Side-chain substitutions in a minibinder against a Micrococcales acyl-CoA thioesterase

The target is an acyl-CoA thioesterase from Micrococcales, with the sequence: MTTPGTATEVASESPSPAARPLGEHHAVLAGDHASEWMGIGVEAVTDGHATITMTLRPEMLNGFGIAHGGMIFAFADSAFAMACNPPEGSDETMTVASGVDINFLKPGIPGRLLTAVANRRQQSGRSGIYDIQVLQSLPGGGTEVIAEFRGRSRTVAAR

The starting design is a minibinder of 63 residues: QEYTEEERIRANAESAAAFYRKLYLENPDLTEEDIRRKIRRFARYAGFSRELLQEVERRALGQ

A model of the two together, with the target as the first chain:
Amino acid sequence: MTTPGTATEVASESPSPAARPLGEHHAVLAGDHASEWMGIGVEAVTDGHATITMTLRPEMLNGFGIAHGGMIFAFADSAFAMACNPPEGSDETMTVASGVDINFLKPGIPGRLLTAVANRRQQSGRSGIYDIQVLQSLPGGGTEVIAEFRGRSRTVAAR
Amino acid sequence: QEYTEEERIRANAESAAAFYRKLYLENPDLTEEDIRRKIRRFARYAGFSRELLQEVERRALGQ
């Protein structure tokens, strides 16, 4: 008899990356209380790329009951920060936003899972250009794009 | 994936019903009237017919 009891051991069998501190997924998320508050899940991060998730909560809605544009922006901005900084961190440099544009294409529907996909498009010296798409799950499967975010980055010396 | 307008309205109604049901159950300070008011605001944005609005309200309130 090697099973001590089915209920207790089963509770620990479903590991989730979302259970790890966000800073273990990406160094820029360490101490990022805004991303923690948003309930961001990290699906993938590499240099120049980030894929993250968020579920829309009641406190993220505007007066019409759809996602507040500022919440969509903050979500995309978190993906942008992860894409433009090395996941392991750097003692020599840090990369910050120098300018952004966002276009809101469709409403964020409460309860839907959002995914932000950030990709580096160009890097010229200390300046980078990134595209972030914000996608919304559909109840029948698949996704639709609800916002397009263009970020311009600047790499500077770290202190 | 491209939804027709009708398919989008129905999908949004299903999402809203589930969302406001959970909100109602998790927030004992919210009354039925509070939930109906929130659903009606969303419904005006989402283009729900009167029949669909009533369906969403029933689902959200467990009625």

The site consists mostly of loops. One stretch of the target presents L56, R57, P58, L61, F64 and I66, and another runs from K106 through P107, I109 and P110 to R112, with P139 and E144 nearby. The binder meets this mixture of apolar and charged groups with its first two helices.

All structures and changes in binding described here are computed predictions, not measurements. Each round makes one or two substitutions in the parent, the best design up to that point, and is judged against it.

1. With N12→Y, in helix 1, the modelled interface deteriorates, and the starting design remains the parent. The asparagine lies against target I109 and hydrogen-bonds to target R112, whereas the tyrosine variant cannot be placed reliably. In this parent, a large ring may be a poor exchange for a compact hydrogen-bonding group.

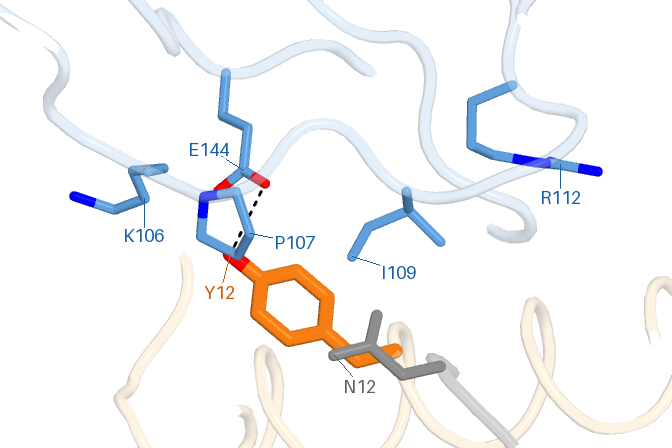
Binder N12→Y near target K106, P107, I109, R112 and E144, with the old side chain gray, the new one orange and target residues blue. These views use one predicted model apiece and draw its polar contacts as dashes; the text counts only contacts that most of the models share.

2. Q1→T + R41→L makes the modelled interface deteriorate sharply and is discarded. Binder Q1, at the N-terminus, only grazes target L138, and binder R41, in helix 2, only grazes target G63 and F64. The variant has no dependable pose, a result that such slight contacts do not explain.

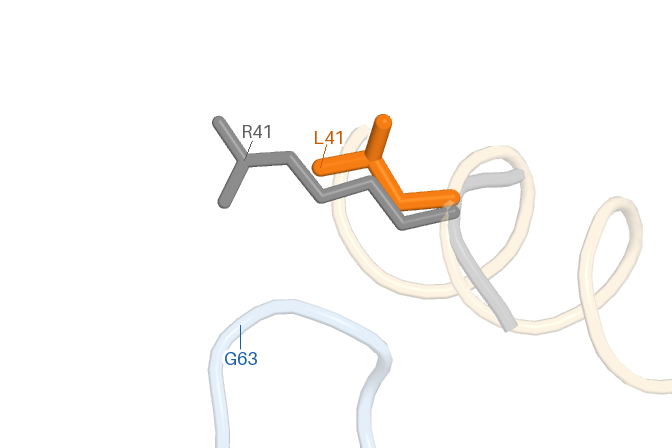
Binder R41→L near target G63, with the variant laid onto the parent's pose.

3. The charge reversal R8→E, in helix 1, leaves the modelled interface essentially unchanged, and the parent stands. The arginine forms a salt bridge with target E144 but also sits near the positive target K106, while the glutamate makes no persistent contact. Attraction and repulsion may roughly cancel, so that losing both costs little.

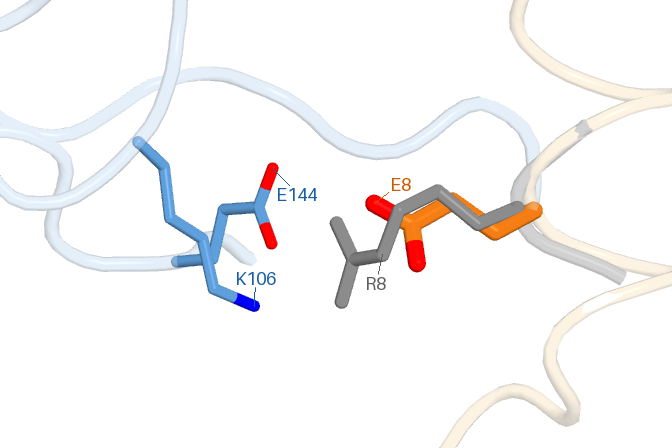
Binder R8→E with target K106 and E144.

4. After Q1→Y the modelled interface holds about level, and the substitution is not kept. The glutamine's marginal contact with target L138 gives way to a tyrosine with no regular partner. An aromatic ring apparently has little to work with at this end of the chain.

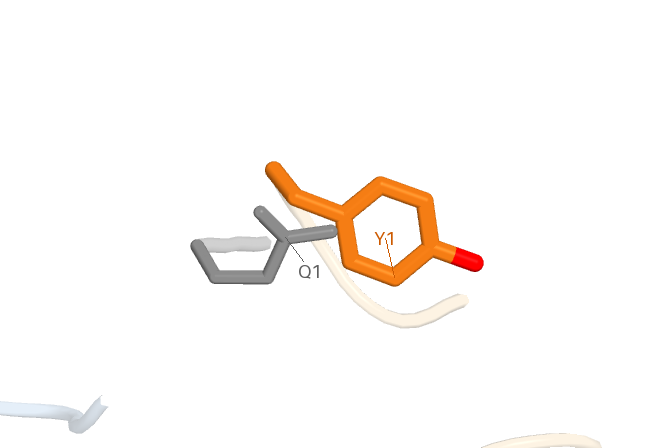
Binder Q1→Y, with the parent laid onto the new pose and no target residue close enough to draw.

5. F19→I + Y45→F brings a large deterioration of the modelled interface and is rejected. In the parent, F19 of helix 1 nestles among target R57, P58, L61, P110 and G111, and Y45 of helix 2 rests on target I66 and P107. No reliable pose emerges for the variant. A shorter, branched isoleucine probably cannot cover the same surface as the ring, although the loss of the tyrosine hydroxyl may also matter.

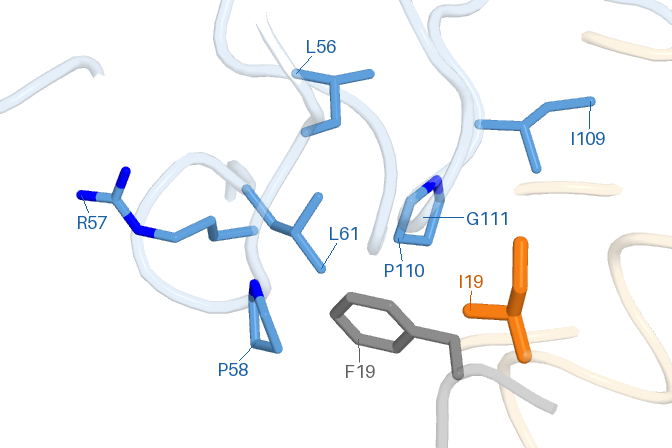
Binder F19→I among target L56, R57, P58, L61, I109, P110 and G111.

6. Under Y3→M + F42→N the modelled interface deteriorates severely, so the parent is retained. Binder Y3, in the N-terminal loop, leans on target L138, and binder F42, in helix 2, covers target I66, I109 and P110. The variant's placement is uncertain. A small polar amide seems ill suited to that apolar patch, but the two substitutions are not tested separately.

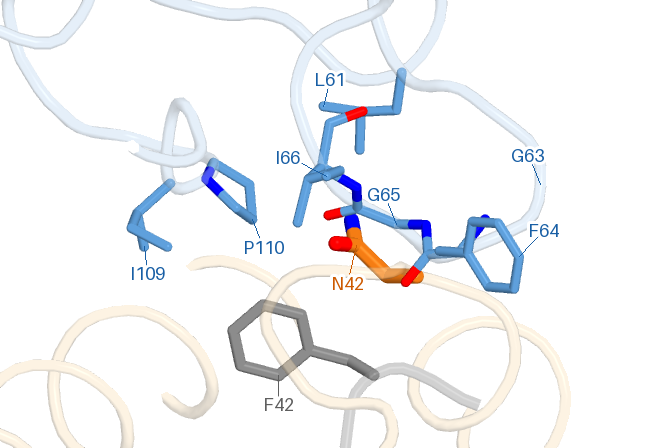
Binder F42→N near target I66, I109 and P110, with the variant laid onto the parent's pose.

7. L23→V + R41→P improves the modelled interface, and this variant becomes the parent. In helix 1, valine preserves the leucine's contact with target P58. In helix 2, proline settles against target F64, which the arginine only brushed. Binder F19 now also reaches target L56 and binder F42 reaches target G65, while binder R8 loses its salt bridge to target E144. Proline often strains a helix, yet the two smaller side chains may allow closer seating; neither can be credited alone.

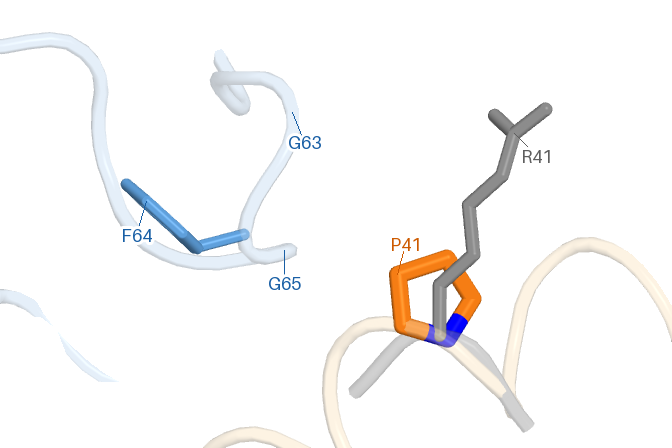
Binder R41→P beside target G63, F64 and G65, with the earlier binder laid onto the new pose.

8. N12→Y is tried on the new parent; the modelled interface improves, and the tyrosine is carried forward. It keeps the asparagine's contact with target I109 and gives up the hydrogen bond to target R112. A ring offers isoleucine more apolar surface, but given round 1, any such benefit appears to depend on the changes made in round 7.

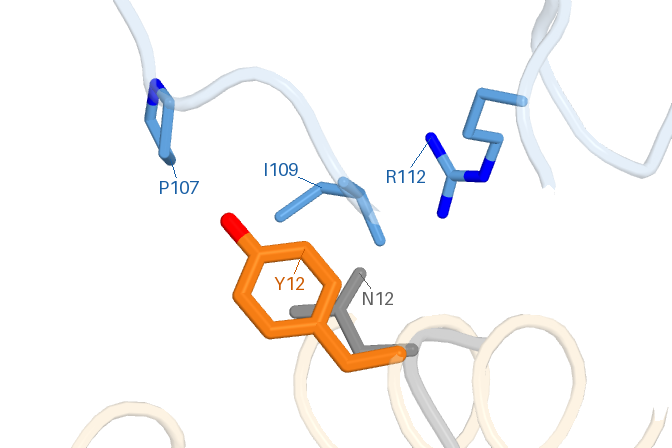
Binder N12→Y with target P107, I109 and R112.

9. With Y3→R + Y20→Q the modelled interface deteriorates greatly, and the pair is dropped. In this parent, Y3 scarcely meets target P139, and Y20 of helix 1 scarcely meets target L61. These contacts do not account for the variant's lack of a credible pose, though the tyrosines might support the binder's own fold.

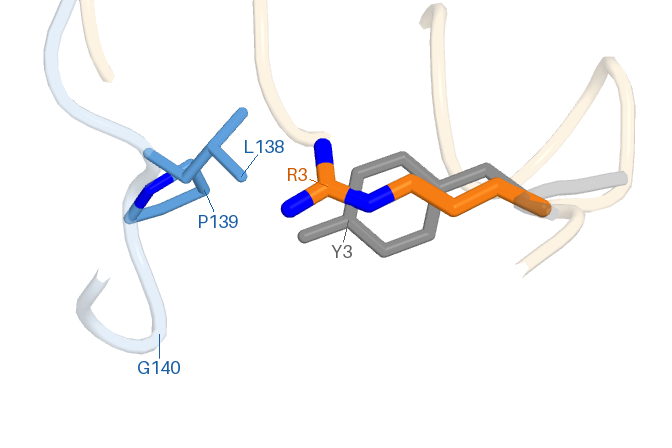
Binder Y3→R near target L138, P139 and G140, with the variant laid onto the parent's pose.

10. A11→S, in helix 1, improves the modelled interface and is kept. The alanine makes only glancing contact with target R112 and P139. The serine hydrogen-bonds to target R112 through both backbone and side chain, and binder Y12 now lies against that arginine too. A hydroxyl plausibly helps position the guanidinium group while adding little bulk.

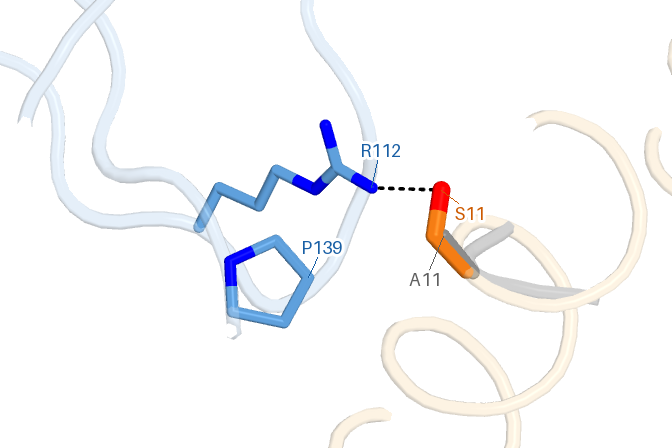
Binder A11→S with target R112 and P139.

11. R40→E + Y45→T, both in helix 2, causes a steep deterioration of the modelled interface, leaving the parent in place. Binder R40 has no lasting target contact, but binder Y45 spans target F64, I66 and P107. The variant cannot be positioned with confidence. Threonine may leave this apolar patch uncovered, although an effect of the charge reversal cannot be excluded.

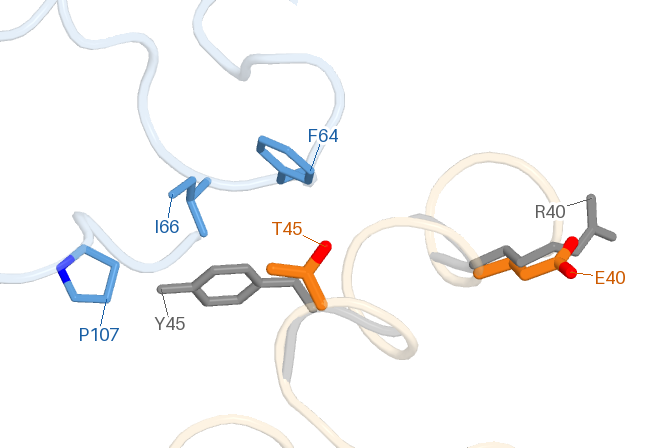
Binder R40→E + Y45→T with target F64, I66 and P107, the variant laid onto the parent's pose.

12. On F19→W the modelled interface deteriorates heavily, and phenylalanine stays. Its ring contacts target L56, R57, P58, L61, P110 and G111, bridging both stretches of the site, whereas the tryptophan variant finds no convincing pose. This single substitution suggests a closely fitted hollow that the larger indole overfills.

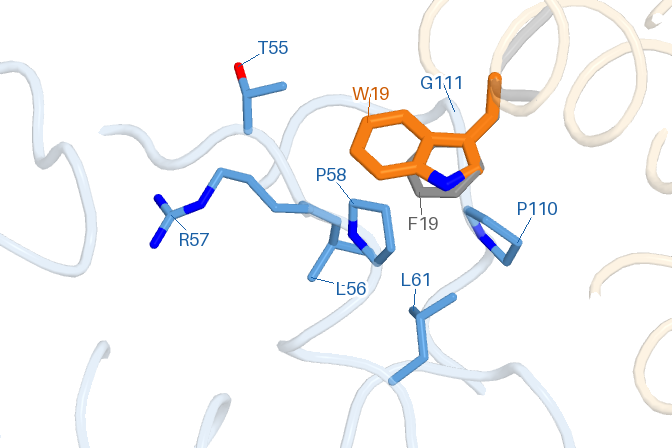
Binder F19→W among target L56, R57, P58, L61, P110 and G111, with the variant laid onto the parent's pose.

13. S15→Y, in helix 1, produces a large deterioration of the modelled interface and is set aside. The serine hydrogen-bonds to target R112; with tyrosine, no trustworthy arrangement is predicted. Both carry a hydroxyl, but tyrosine holds it much farther from the helix, probably breaking the bond and crowding the target loop.

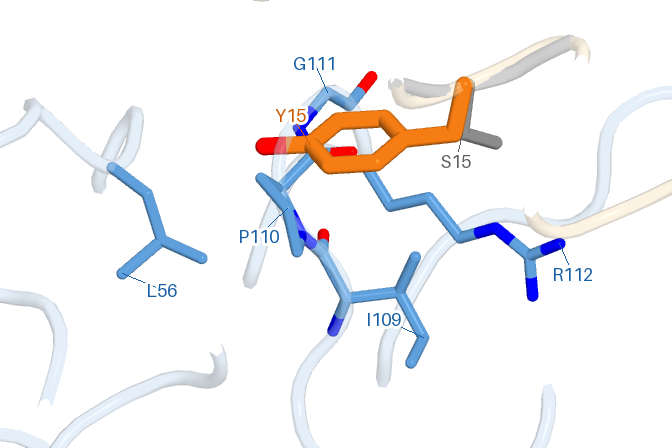
Binder S15→Y near target L56, I109, P110, G111 and R112, with the variant laid onto the parent's pose.

14. With Y45→T + A46→F, in helix 2, the modelled interface improves, and both substitutions pass into the parent. The tyrosine covered target F64, I66 and P107; the threonine stays against F64 and hydrogen-bonds to its backbone. Binder F46, replacing an alanine without stable contacts, takes over target I66 and P107 and adds I109. Binder R8 also regains its salt bridge to target E144, along with its proximity to target K106. The contrast with round 11 suggests that threonine works when a neighbor supplies the missing ring, though that round also altered binder R40.

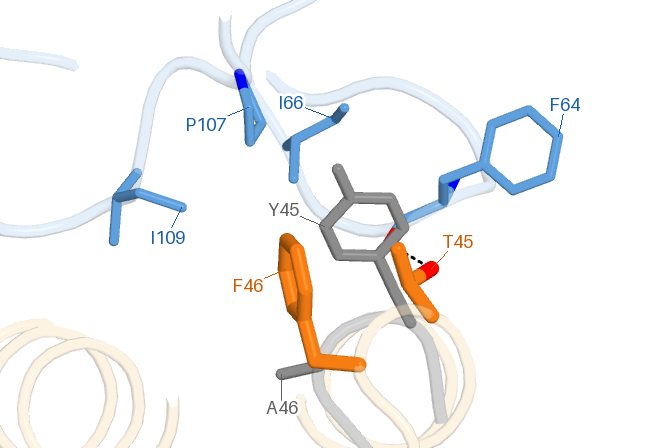
Binder Y45→T + A46→F with target F64, I66, P107 and I109.

15. A16→T + T45→R makes the modelled interface deteriorate drastically and is not adopted. Binder A16, in helix 1, just reaches target P110, while binder T45 engages target F64 through packing and a backbone hydrogen bond. The variant has no well-defined pose. A long, charged arginine may be unable to reproduce that short-range fit, or the branched threonine may crowd helix 1.

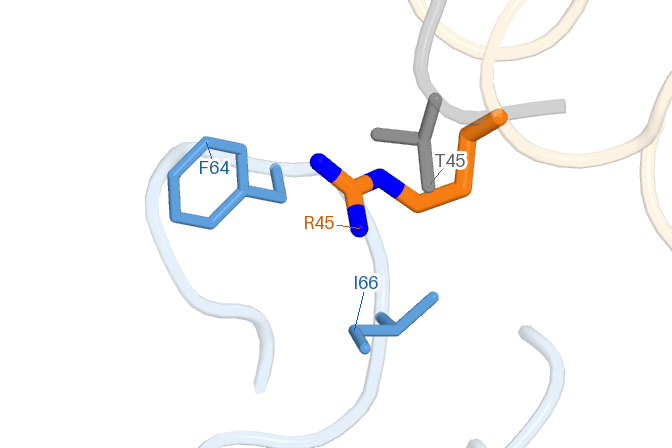
Binder T45→R with target F64 and I66.

16. After P28→H + P41→F the modelled interface deteriorates strongly, and the parent is unchanged. Binder position 28, in a loop, has no consistent target contact with either residue. Binder F41 merely skims target G63 and F64, where proline sat against F64, and binder F19 loses target L56. The larger side chain may undo the seating gained in round 7, but removing a loop proline could also alter the binder's shape.

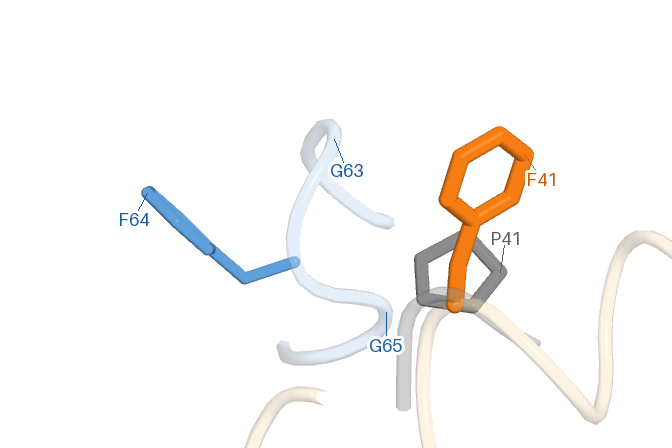
Binder P41→F beside target G63, F64 and G65.

The best design is the one produced in round 14: QEYTEEERIRSYAESAAAFYRKVYLENPDLTEEDIRRKIRPFARTFGFSRELLQEVERRALGQ

It carries A11→S + N12→Y + L23→V + R41→P + Y45→T + A46→F. Its modelled interface is greatly improved over that of the starting design and is predicted with confidence.

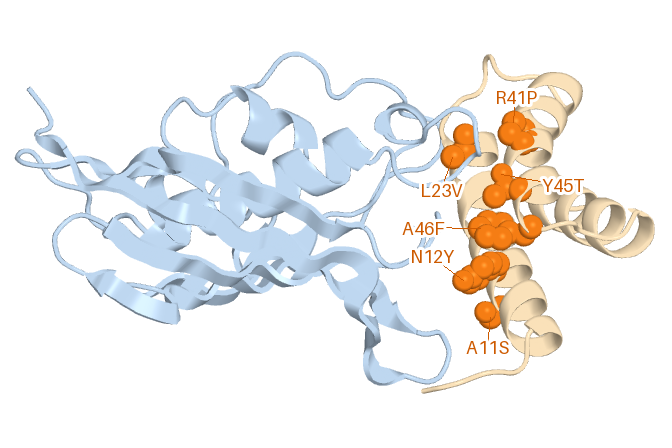
The whole final complex, with the target pale blue, the binder pale orange and side chains that differ from the start as orange spheres.

The predictions favor a binder that lays aromatic rings on this target's apolar loops and offers small hydroxyl side chains to nearby polar groups. On helix 1, binder F19 bridges the surfaces around target P58 and P110, with binder V23 alongside. Binder S11 and S15 hydrogen-bond to target R112, and binder Y12 covers target I109 and R112, although tyrosine is favored only once binder V23 and P41 are present. On helix 2, binder F42 and F46 share the patch formed by target I66, P107, I109 and P110, while the compact binder P41 and T45 meet target F64. The charge at binder position 8 appears to matter little, at least in the starting design.

The predictions most clearly disfavor extra bulk at binder positions 15 and 19. Paired substitutions argue, less directly, against shrinking F19, making position 42 polar, placing leucine or phenylalanine at 41, putting arginine at 45, or removing the ring at 45 without supplying one at 46. They also counsel care with binder residues that hardly meet the target, such as Y3 and Y20, since sparse contacts do not guarantee that a substitution is tolerated.